Designing a minibinder against an OsmC family protein

The target is an OsmC family protein with this sequence: MTGSTPQTVSTNHTDSMDVHHLEVVHVERDAYTVNVRGHRLQVDQPVEAGGTDTAPTPTELFAASLATCVAFYAGRYLHRHNLPRAGLRVRTEFTMATDRPARVASLRLLIVPPPELPEQRRAALLAVASRCTVHNTLHEPPEIDIELEP

The starting minibinder has this sequence: SNYTMEEYVQMLQREVAASKARGGGPSAEERRLVRIVQAYLKKHYHFTDAELAKLDPEGLADVAEDLLANQ

Here is the predicted structure of the unmutated complex.
């Protein structure tokens, strides 16, 4: 919660209701496990980067976060218009910057709609999916605070 | 100017339906509502004119409705 504003109601508001949590724990070498709401994801590096190639990298998960968010918005648009989601795919390409700092330089996402999507709805589906939450977050980035616990 | 964006989108949906039932192109009110919804999408979702040009009024209302519901 962006609670810099004082509450006008007495102090019965709890901060835990608005804060979301996950934890990343080291496993071995460059492999980590992410735990969020009882779900587990694995993260690693390719062998040529010193990892064991057991799972996607952080940058691959970054691209996947956007791709799945695009797919979710496209899928919800389809569902709201009584169209099936079967066959919906999002193909994704990304590049790394060649200059400093190291970062993802470009992302290209291609939505493959189900065959049932009428031609006249393609632009609206694209527009909705192009403004998914993860996309919006990249265009209005959050405040980031990274600290060490004692 | 005193309506929520959700209300403007609903008004646009009604004007689009009325235009389709009557046949004859968009009314002045429909064109006004299109501009209001477009301005909102440009300001808050950073749509370009090129992206918006691909949406007819029905598609514009669809997009706005879906995005507002995802807030």

Every complex described here is a computed model, and every binding outcome is a prediction rather than a measurement.

Would you regret ordering F47->L/V63->A? In the starting binder, loop residue F47 rests on target A127 and R131, and V63 in helix 4 meets target A124, A127 and V128. Not really; predicted binding is about the same. L47 keeps only target R131 and A63 only target A124. Binder L67 loses target Y73, but binder D66 and N70 gain hydrogen bonds to target H81 and R80, which may offset the lost packing. The starting design remains the template, the best design so far on which each round builds.

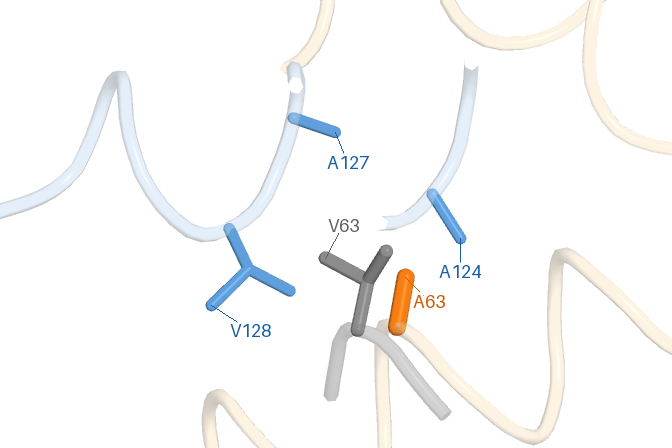
V63->A is shown near target A124, A127 and V128, with the old side chain gray, the new one orange and target residues blue. Here and below, any dashes link polar atoms that lie close in one sampled model; the text follows the consensus of the predictions, so the two can differ.

How does L55->Q/D62->R compare with the template? Binder loop residue L55 covers target A123 and A124, while D62 in helix 4 forms a salt bridge with target R121. The variant is predicted to bind more weakly and is set aside. It has no reliable placement on the target. A polar group on the alanine patch or a positive charge facing target R121 could be responsible.

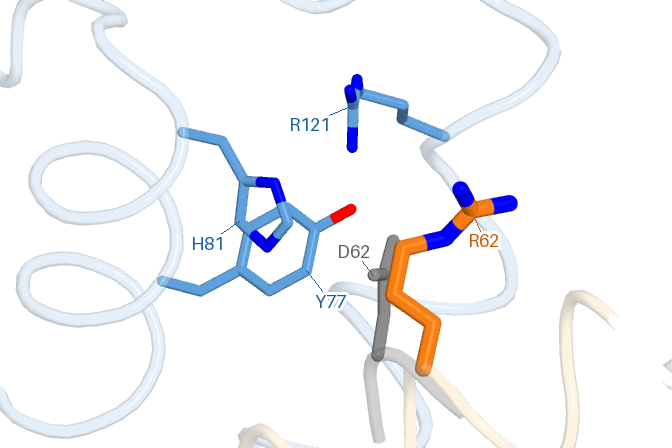
D62->R is shown with target Y77, H81 and R121.

True or false: does E65->T/D66->E strengthen binding? In binder helix 4, E65 only grazes target R80, while D66 pairs with that arginine and touches target V128. False; predicted binding is essentially unchanged, and the template stays. T65 remains peripheral. The longer E66 keeps the old contacts, reaches target Y77 and adds a salt bridge to target R76. Such a charge pair may earn little once the cost of shedding water is paid.

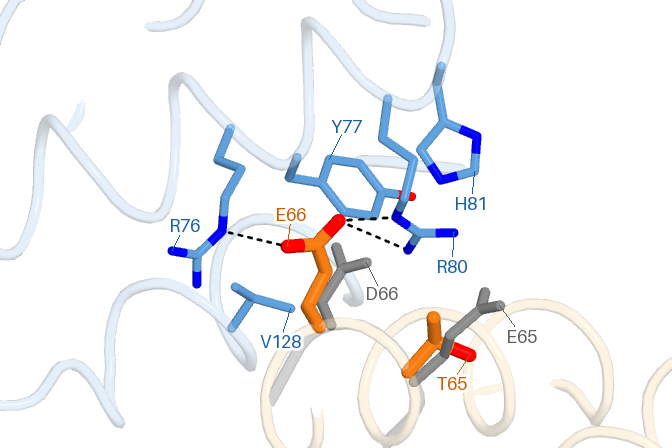
E65->T/D66->E is shown with target R76, Y77, R80, H81 and V128.

Does A21->R/D56->N weaken binding? Neither binder A21, in helix 1, nor D56, in a loop, has lasting contact with the target. No, modelled binding looks unaffected. The new side chains also stay off the target, which probably explains the result, and neither is kept.

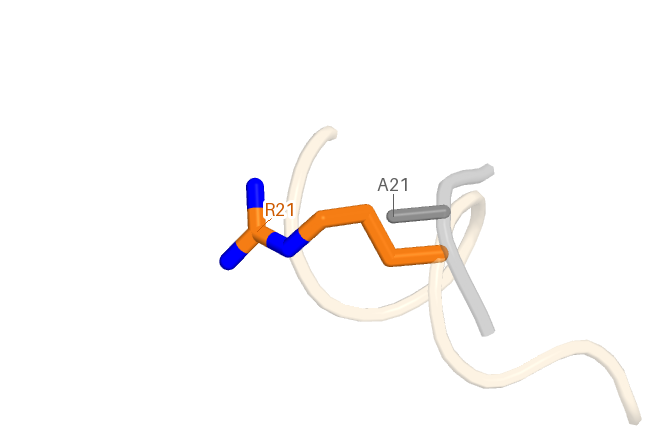
A21->R is shown with no target residue near enough to draw.

Is it true that F47->M/L55->K and the template bind about equally? Binder F47 lies against target A127 and R131, and binder L55 against target A123 and A124. No; the variant is predicted to bind worse and is dropped. Its position on the target is uncertain. Lysine's charge seems a poor match for the nonpolar alanines, although losing the aromatic ring may also matter.

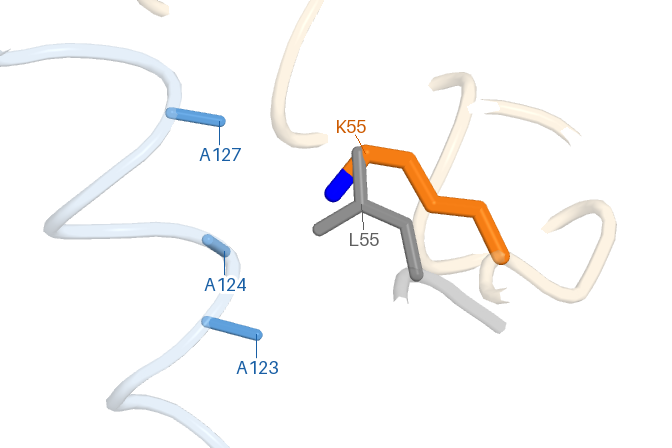
L55->K is shown with target A123, A124 and A127.

Is D66->Q/N70->M an order you would regret? Binder D66 touches target V128 and forms a salt bridge with target R80. Further along helix 4, N70 sits against target Y73 and R76, hydrogen bonding to the arginine. No, predicted binding improves greatly, and this becomes the template.

Q66 gives up the salt bridge but hydrogen bonds to the backbone of target Y73 and Y77, nestling among target R76, Y77, R80 and V128. M70 lies across target F72, Y73 and R76, and binder D62 gains a hydrogen bond to target Y77. A neutral amide and a flexible, nonpolar methionine plausibly suit this aromatic surface, though the credit cannot be divided between them.

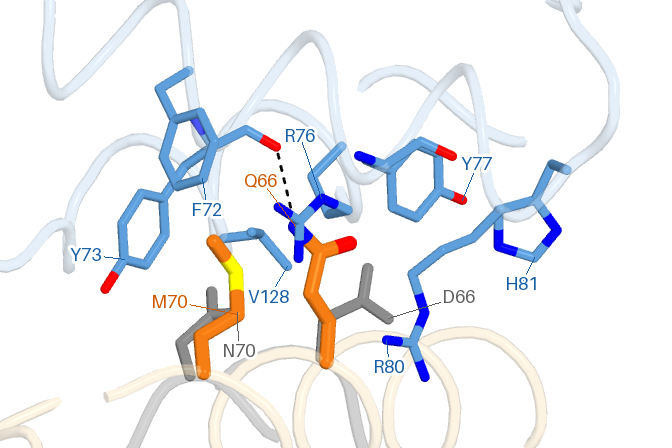
D66->Q/N70->M is shown with target F72, Y73, R76, Y77, R80, H81 and V128.

How does Y45->W/L68->I bind compared with the template? Y45 in binder helix 2 leans on target R131 and hydrogen bonds to it through the binder backbone, while L68 in helix 4 has no regular target partner. The variant is predicted to bind more tightly, and both replacements carry forward. W45 makes the same contacts, I68 stays off the target, and a salt bridge appears between binder E58 and target R121. The larger ring may cover target R131 better, but the contacts do not clearly explain the gain.

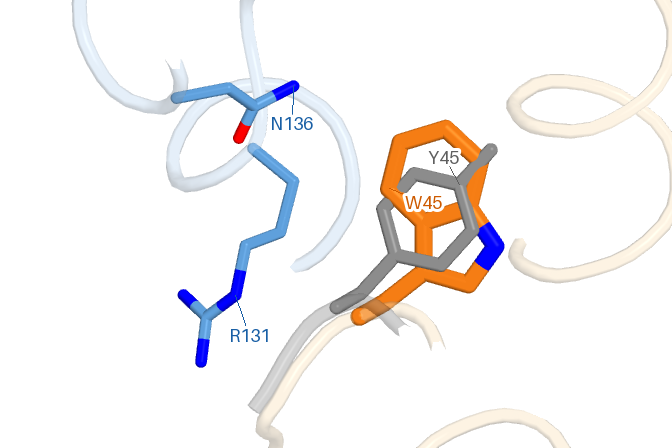
Y45->W is shown with target R131 and N136.

True or false: does G59->H strengthen binding? G59, in binder helix 4, just brushes target A124. True, predicted binding improves, and H59 joins the template. It lies against target Q120 and R121 and hydrogen bonds to the Q120 backbone. Elsewhere, binder L55 loses contact with target A127, binder E58 its salt bridge to target R121, and binder D62 its hydrogen bond to target Y77. Filling space that glycine leaves empty appears to outweigh those losses.

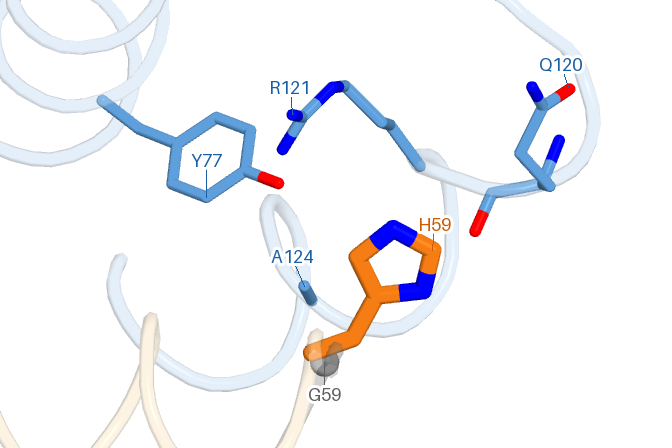
G59->H is shown with target Y77, Q120, R121 and A124.

Does E6->P weaken binding? Binder E6 sits in helix 1 without a steady target contact. No, computed binding looks unaffected, and the template stays. P6 does not engage the target either. Proline can disrupt a helix, but may be tolerated this close to the start of the chain.

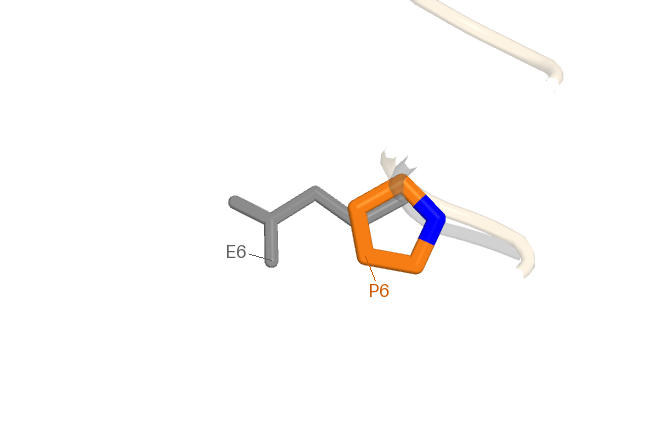
E6->P is shown with no target residue within drawing range.

Is it true that L67->I/M70->F binds about as well as the template? In binder helix 4, L67 fits against target Y73, V128 and R131, and M70 against target F72, Y73 and R76. No; predicted binding is far worse, and the pair is discarded. I67 has no stable target contact, F70 keeps target Y73 and R76 but misses F72, and binder H46 loses its hydrogen bond to target E140. Both replacements remain nonpolar, so shape is the likely problem: isoleucine branches nearer the backbone than leucine, and phenylalanine is stiffer than methionine.

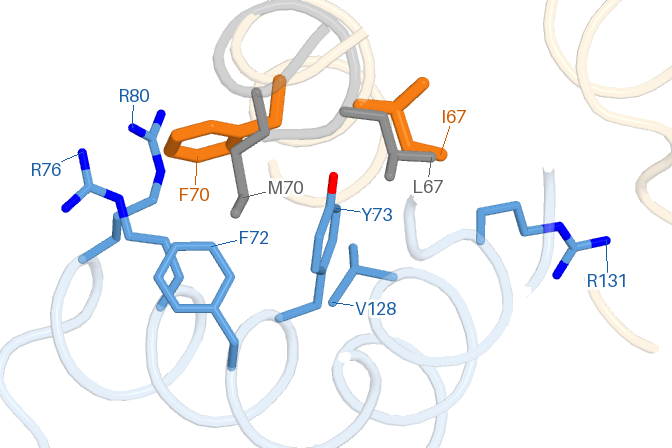
L67->I/M70->F is shown with target F72, Y73, R76, R80, V128 and R131.

Would you regret ordering E65->D? In the current template, binder E65 forms a salt bridge with target R80. Not really; binding is expected to stay about the same, and the template keeps E65. D65 makes the same salt bridge, suggesting that the flexible arginine accommodates either length of acid.

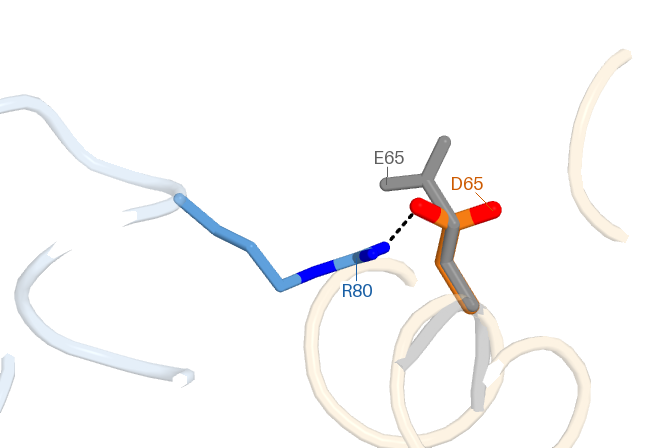
E65->D is shown with target R80.

How does R31->K compare with the template? Binder R31, in helix 2, has no consistent contact with the target. The variant is predicted to bind much as the template does and is not adopted. K31 preserves the charge and also stays off the interface, so there is probably little for the target to sense.

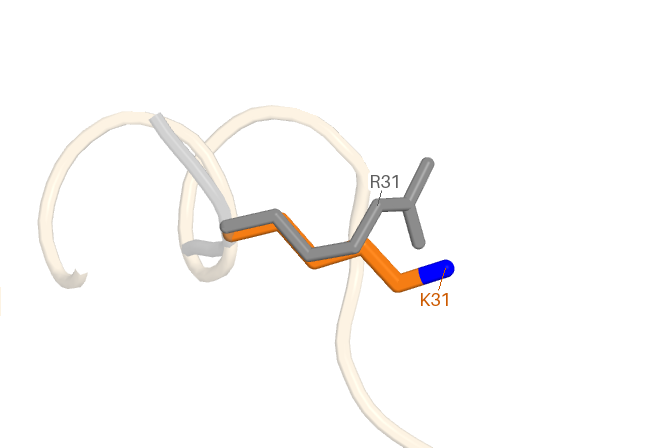
R31->K is shown with no target residue close enough to include.

True or false: does F47->W/L67->M strengthen binding? Binder F47 touches target A127 and R131, and binder L67 touches target Y73, V128 and R131. False; predicted binding gets much weaker, and the template stands. The model settles on no dependable complex. A bulkier ring and an unbranched chain may upset the fit around target R131, but their effects cannot be separated.

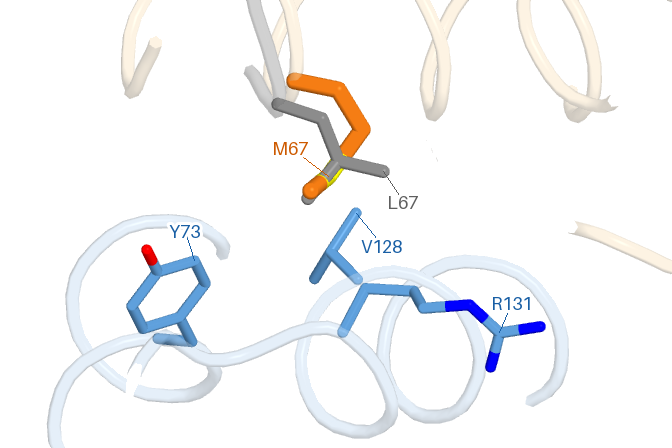
L67->M is shown with target Y73, V128 and R131.

Does Q66->F weaken binding? Binder Q66 hydrogen bonds to the backbone of target Y73 and Y77 and contacts target R76, Y77, R80 and V128. No, predicted binding looks unaffected, and Q66 stays. F66 presses against all those residues without the hydrogen bonds. Binder D62 gains hydrogen bonds to target Y77 and H81, while binder H59 and L67 lose their packing against target R121 and Y73, respectively. Filling this site with an uncharged side chain may matter more than glutamine's particular bonds.

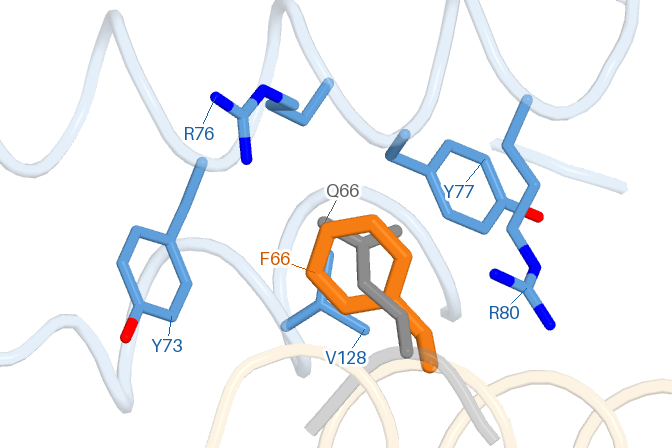
Q66->F is shown with target Y73, R76, Y77, R80 and V128.

Is it true that E51->W/V63->Y and the template bind about equally? E51 in binder helix 3 forms a salt bridge with target R131, and binder V63 sits on target A124, A127 and V128. No; the variant is predicted to bind far worse and is left behind. No trustworthy binding arrangement emerges. Tryptophan cannot replace the charge pair, and tyrosine may be too large for the space valine occupies.

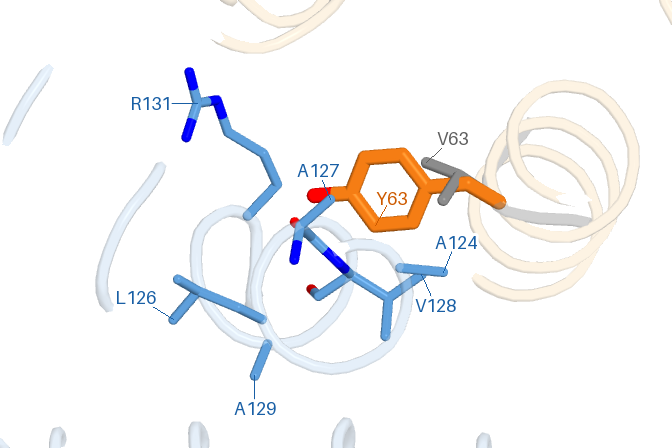
V63->Y is shown with the variant laid onto the earlier design's pose, beside target A124, L126, A127, V128, A129 and R131.

Is L55->F an order you would regret? Binder L55 reaches from its loop to target A123 and A124. Probably; predicted binding gets much worse, so L55 stays. F55 keeps those partners and adds target A127, binder D62 gains hydrogen bonds to target Y77 and H81, and binder L67 loses target Y73. These contacts do not explain so large a drop. One possibility is that the rigid ring shifts how the binder sits.

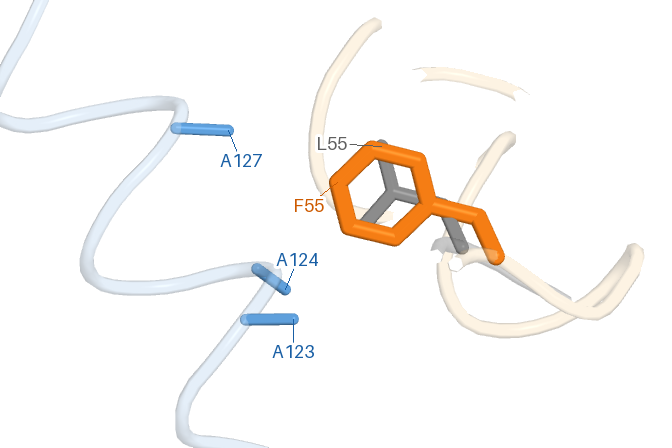
L55->F is shown with target A123, A124 and A127.

How does F47->W/M70->W bind compared with the template? Binder F47 meets target A127 and R131, while binder M70 spans target F72, Y73 and R76. It is predicted to bind far more weakly and is not kept. The modelled complex is too uncertain to assign contacts. Tryptophan could crowd either site.

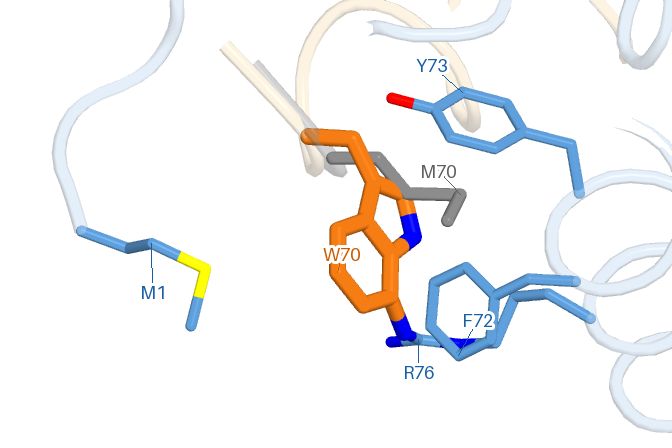
M70->W is shown with target M1, F72, Y73 and R76.

True or false: does D62->V/Q66->E strengthen binding? Binder D62 touches target H81 and pairs with target R121. Binder Q66 hydrogen bonds to the backbone of target Y73 and Y77, beside target R76, R80 and V128. False; predicted binding falls sharply, and the template is unchanged. The variant finds no convincing position. Valine cannot form the salt bridge, and glutamate cannot donate hydrogen bonds as glutamine does while bringing back a charge that may be costly to bury.

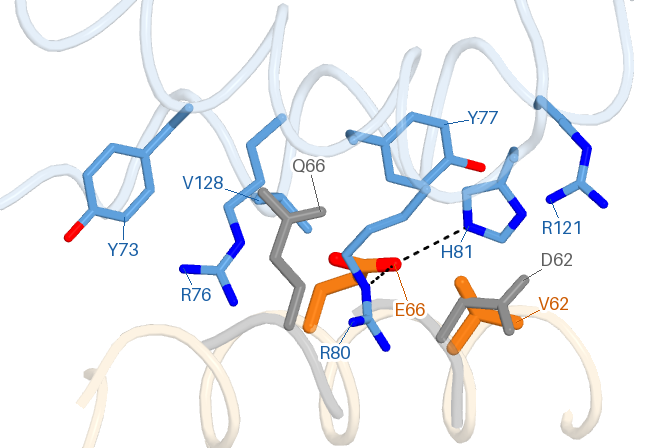
D62->V/Q66->E is shown with target Y73, R76, Y77, R80, H81, R121 and V128.

Does F47->S/M70->F weaken binding? Binder F47 covers target A127 and R131, and binder M70 covers target F72, Y73 and R76. Yes, the predicted loss is large, and neither replacement is retained. The binder cannot be placed with confidence. Serine probably leaves a nonpolar patch uncovered, and phenylalanine may follow the target surface less well than methionine.

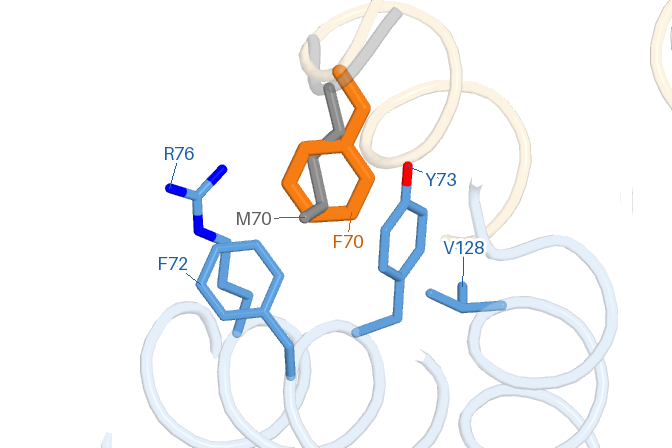
M70->F is shown with target F72, Y73, R76 and V128.

The best design overall carries Y45->W/G59->H/D66->Q/L68->I/N70->M. Its interface is modelled with confidence, and it is predicted to bind far better than the starting design. Its sequence is: SNYTMEEYVQMLQREVAASKARGGGPSAEERRLVRIVQAYLKKHWHFTDAELAKLDPEHLADVAEQLIAMQ

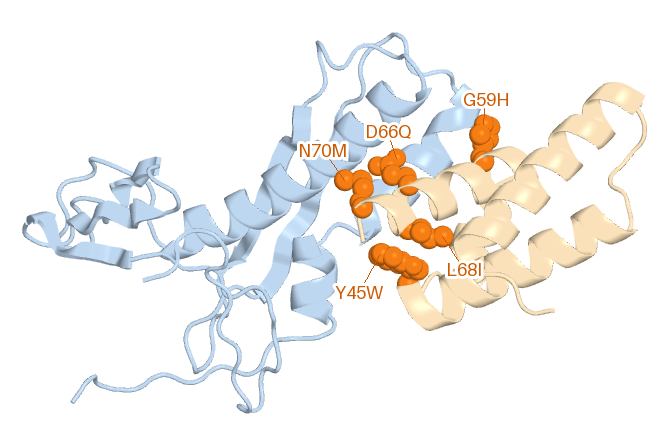
The whole final complex is shown with the target pale blue, the binder pale orange and the side chains that differ from the start as orange spheres.

The predictions favor a binder whose helix 4 carries most of the interface. Against the target surface formed by F72, Y73, R76, Y77 and R80, they favor an uncharged glutamine or phenylalanine at binder position 66 together with a flexible methionine at 70. Histidine at binder position 59 extends the interface to target Q120 and R121 and is the only replacement with a predicted benefit on its own. Tryptophan at binder position 45, beside target R131, is favored in combination with isoleucine at 68.

Along the target stretch from A123 to R131, the predictions favor closely fitting nonpolar side chains: binder F47, L55, V63 and L67, with the smaller L47 and A63 tolerated together in the starting design. They also support keeping binder E51 and D62 acidic opposite target R131 and R121, and the best model retains the hydrogen bond from binder H46 to target E140. Either acid serves at binder position 65.

The clearest thing to avoid is phenylalanine at binder position 55. Evidence from paired replacements also counts against polar residues at 55, methionine, tryptophan or serine at 47, tyrosine at 63, isoleucine or methionine at 67, aromatic rings at 70, and a return to an acid at 66. In these predictions, the target rewards side chains that match its shape, and extra bulk or extra contacts do not ensure a gain.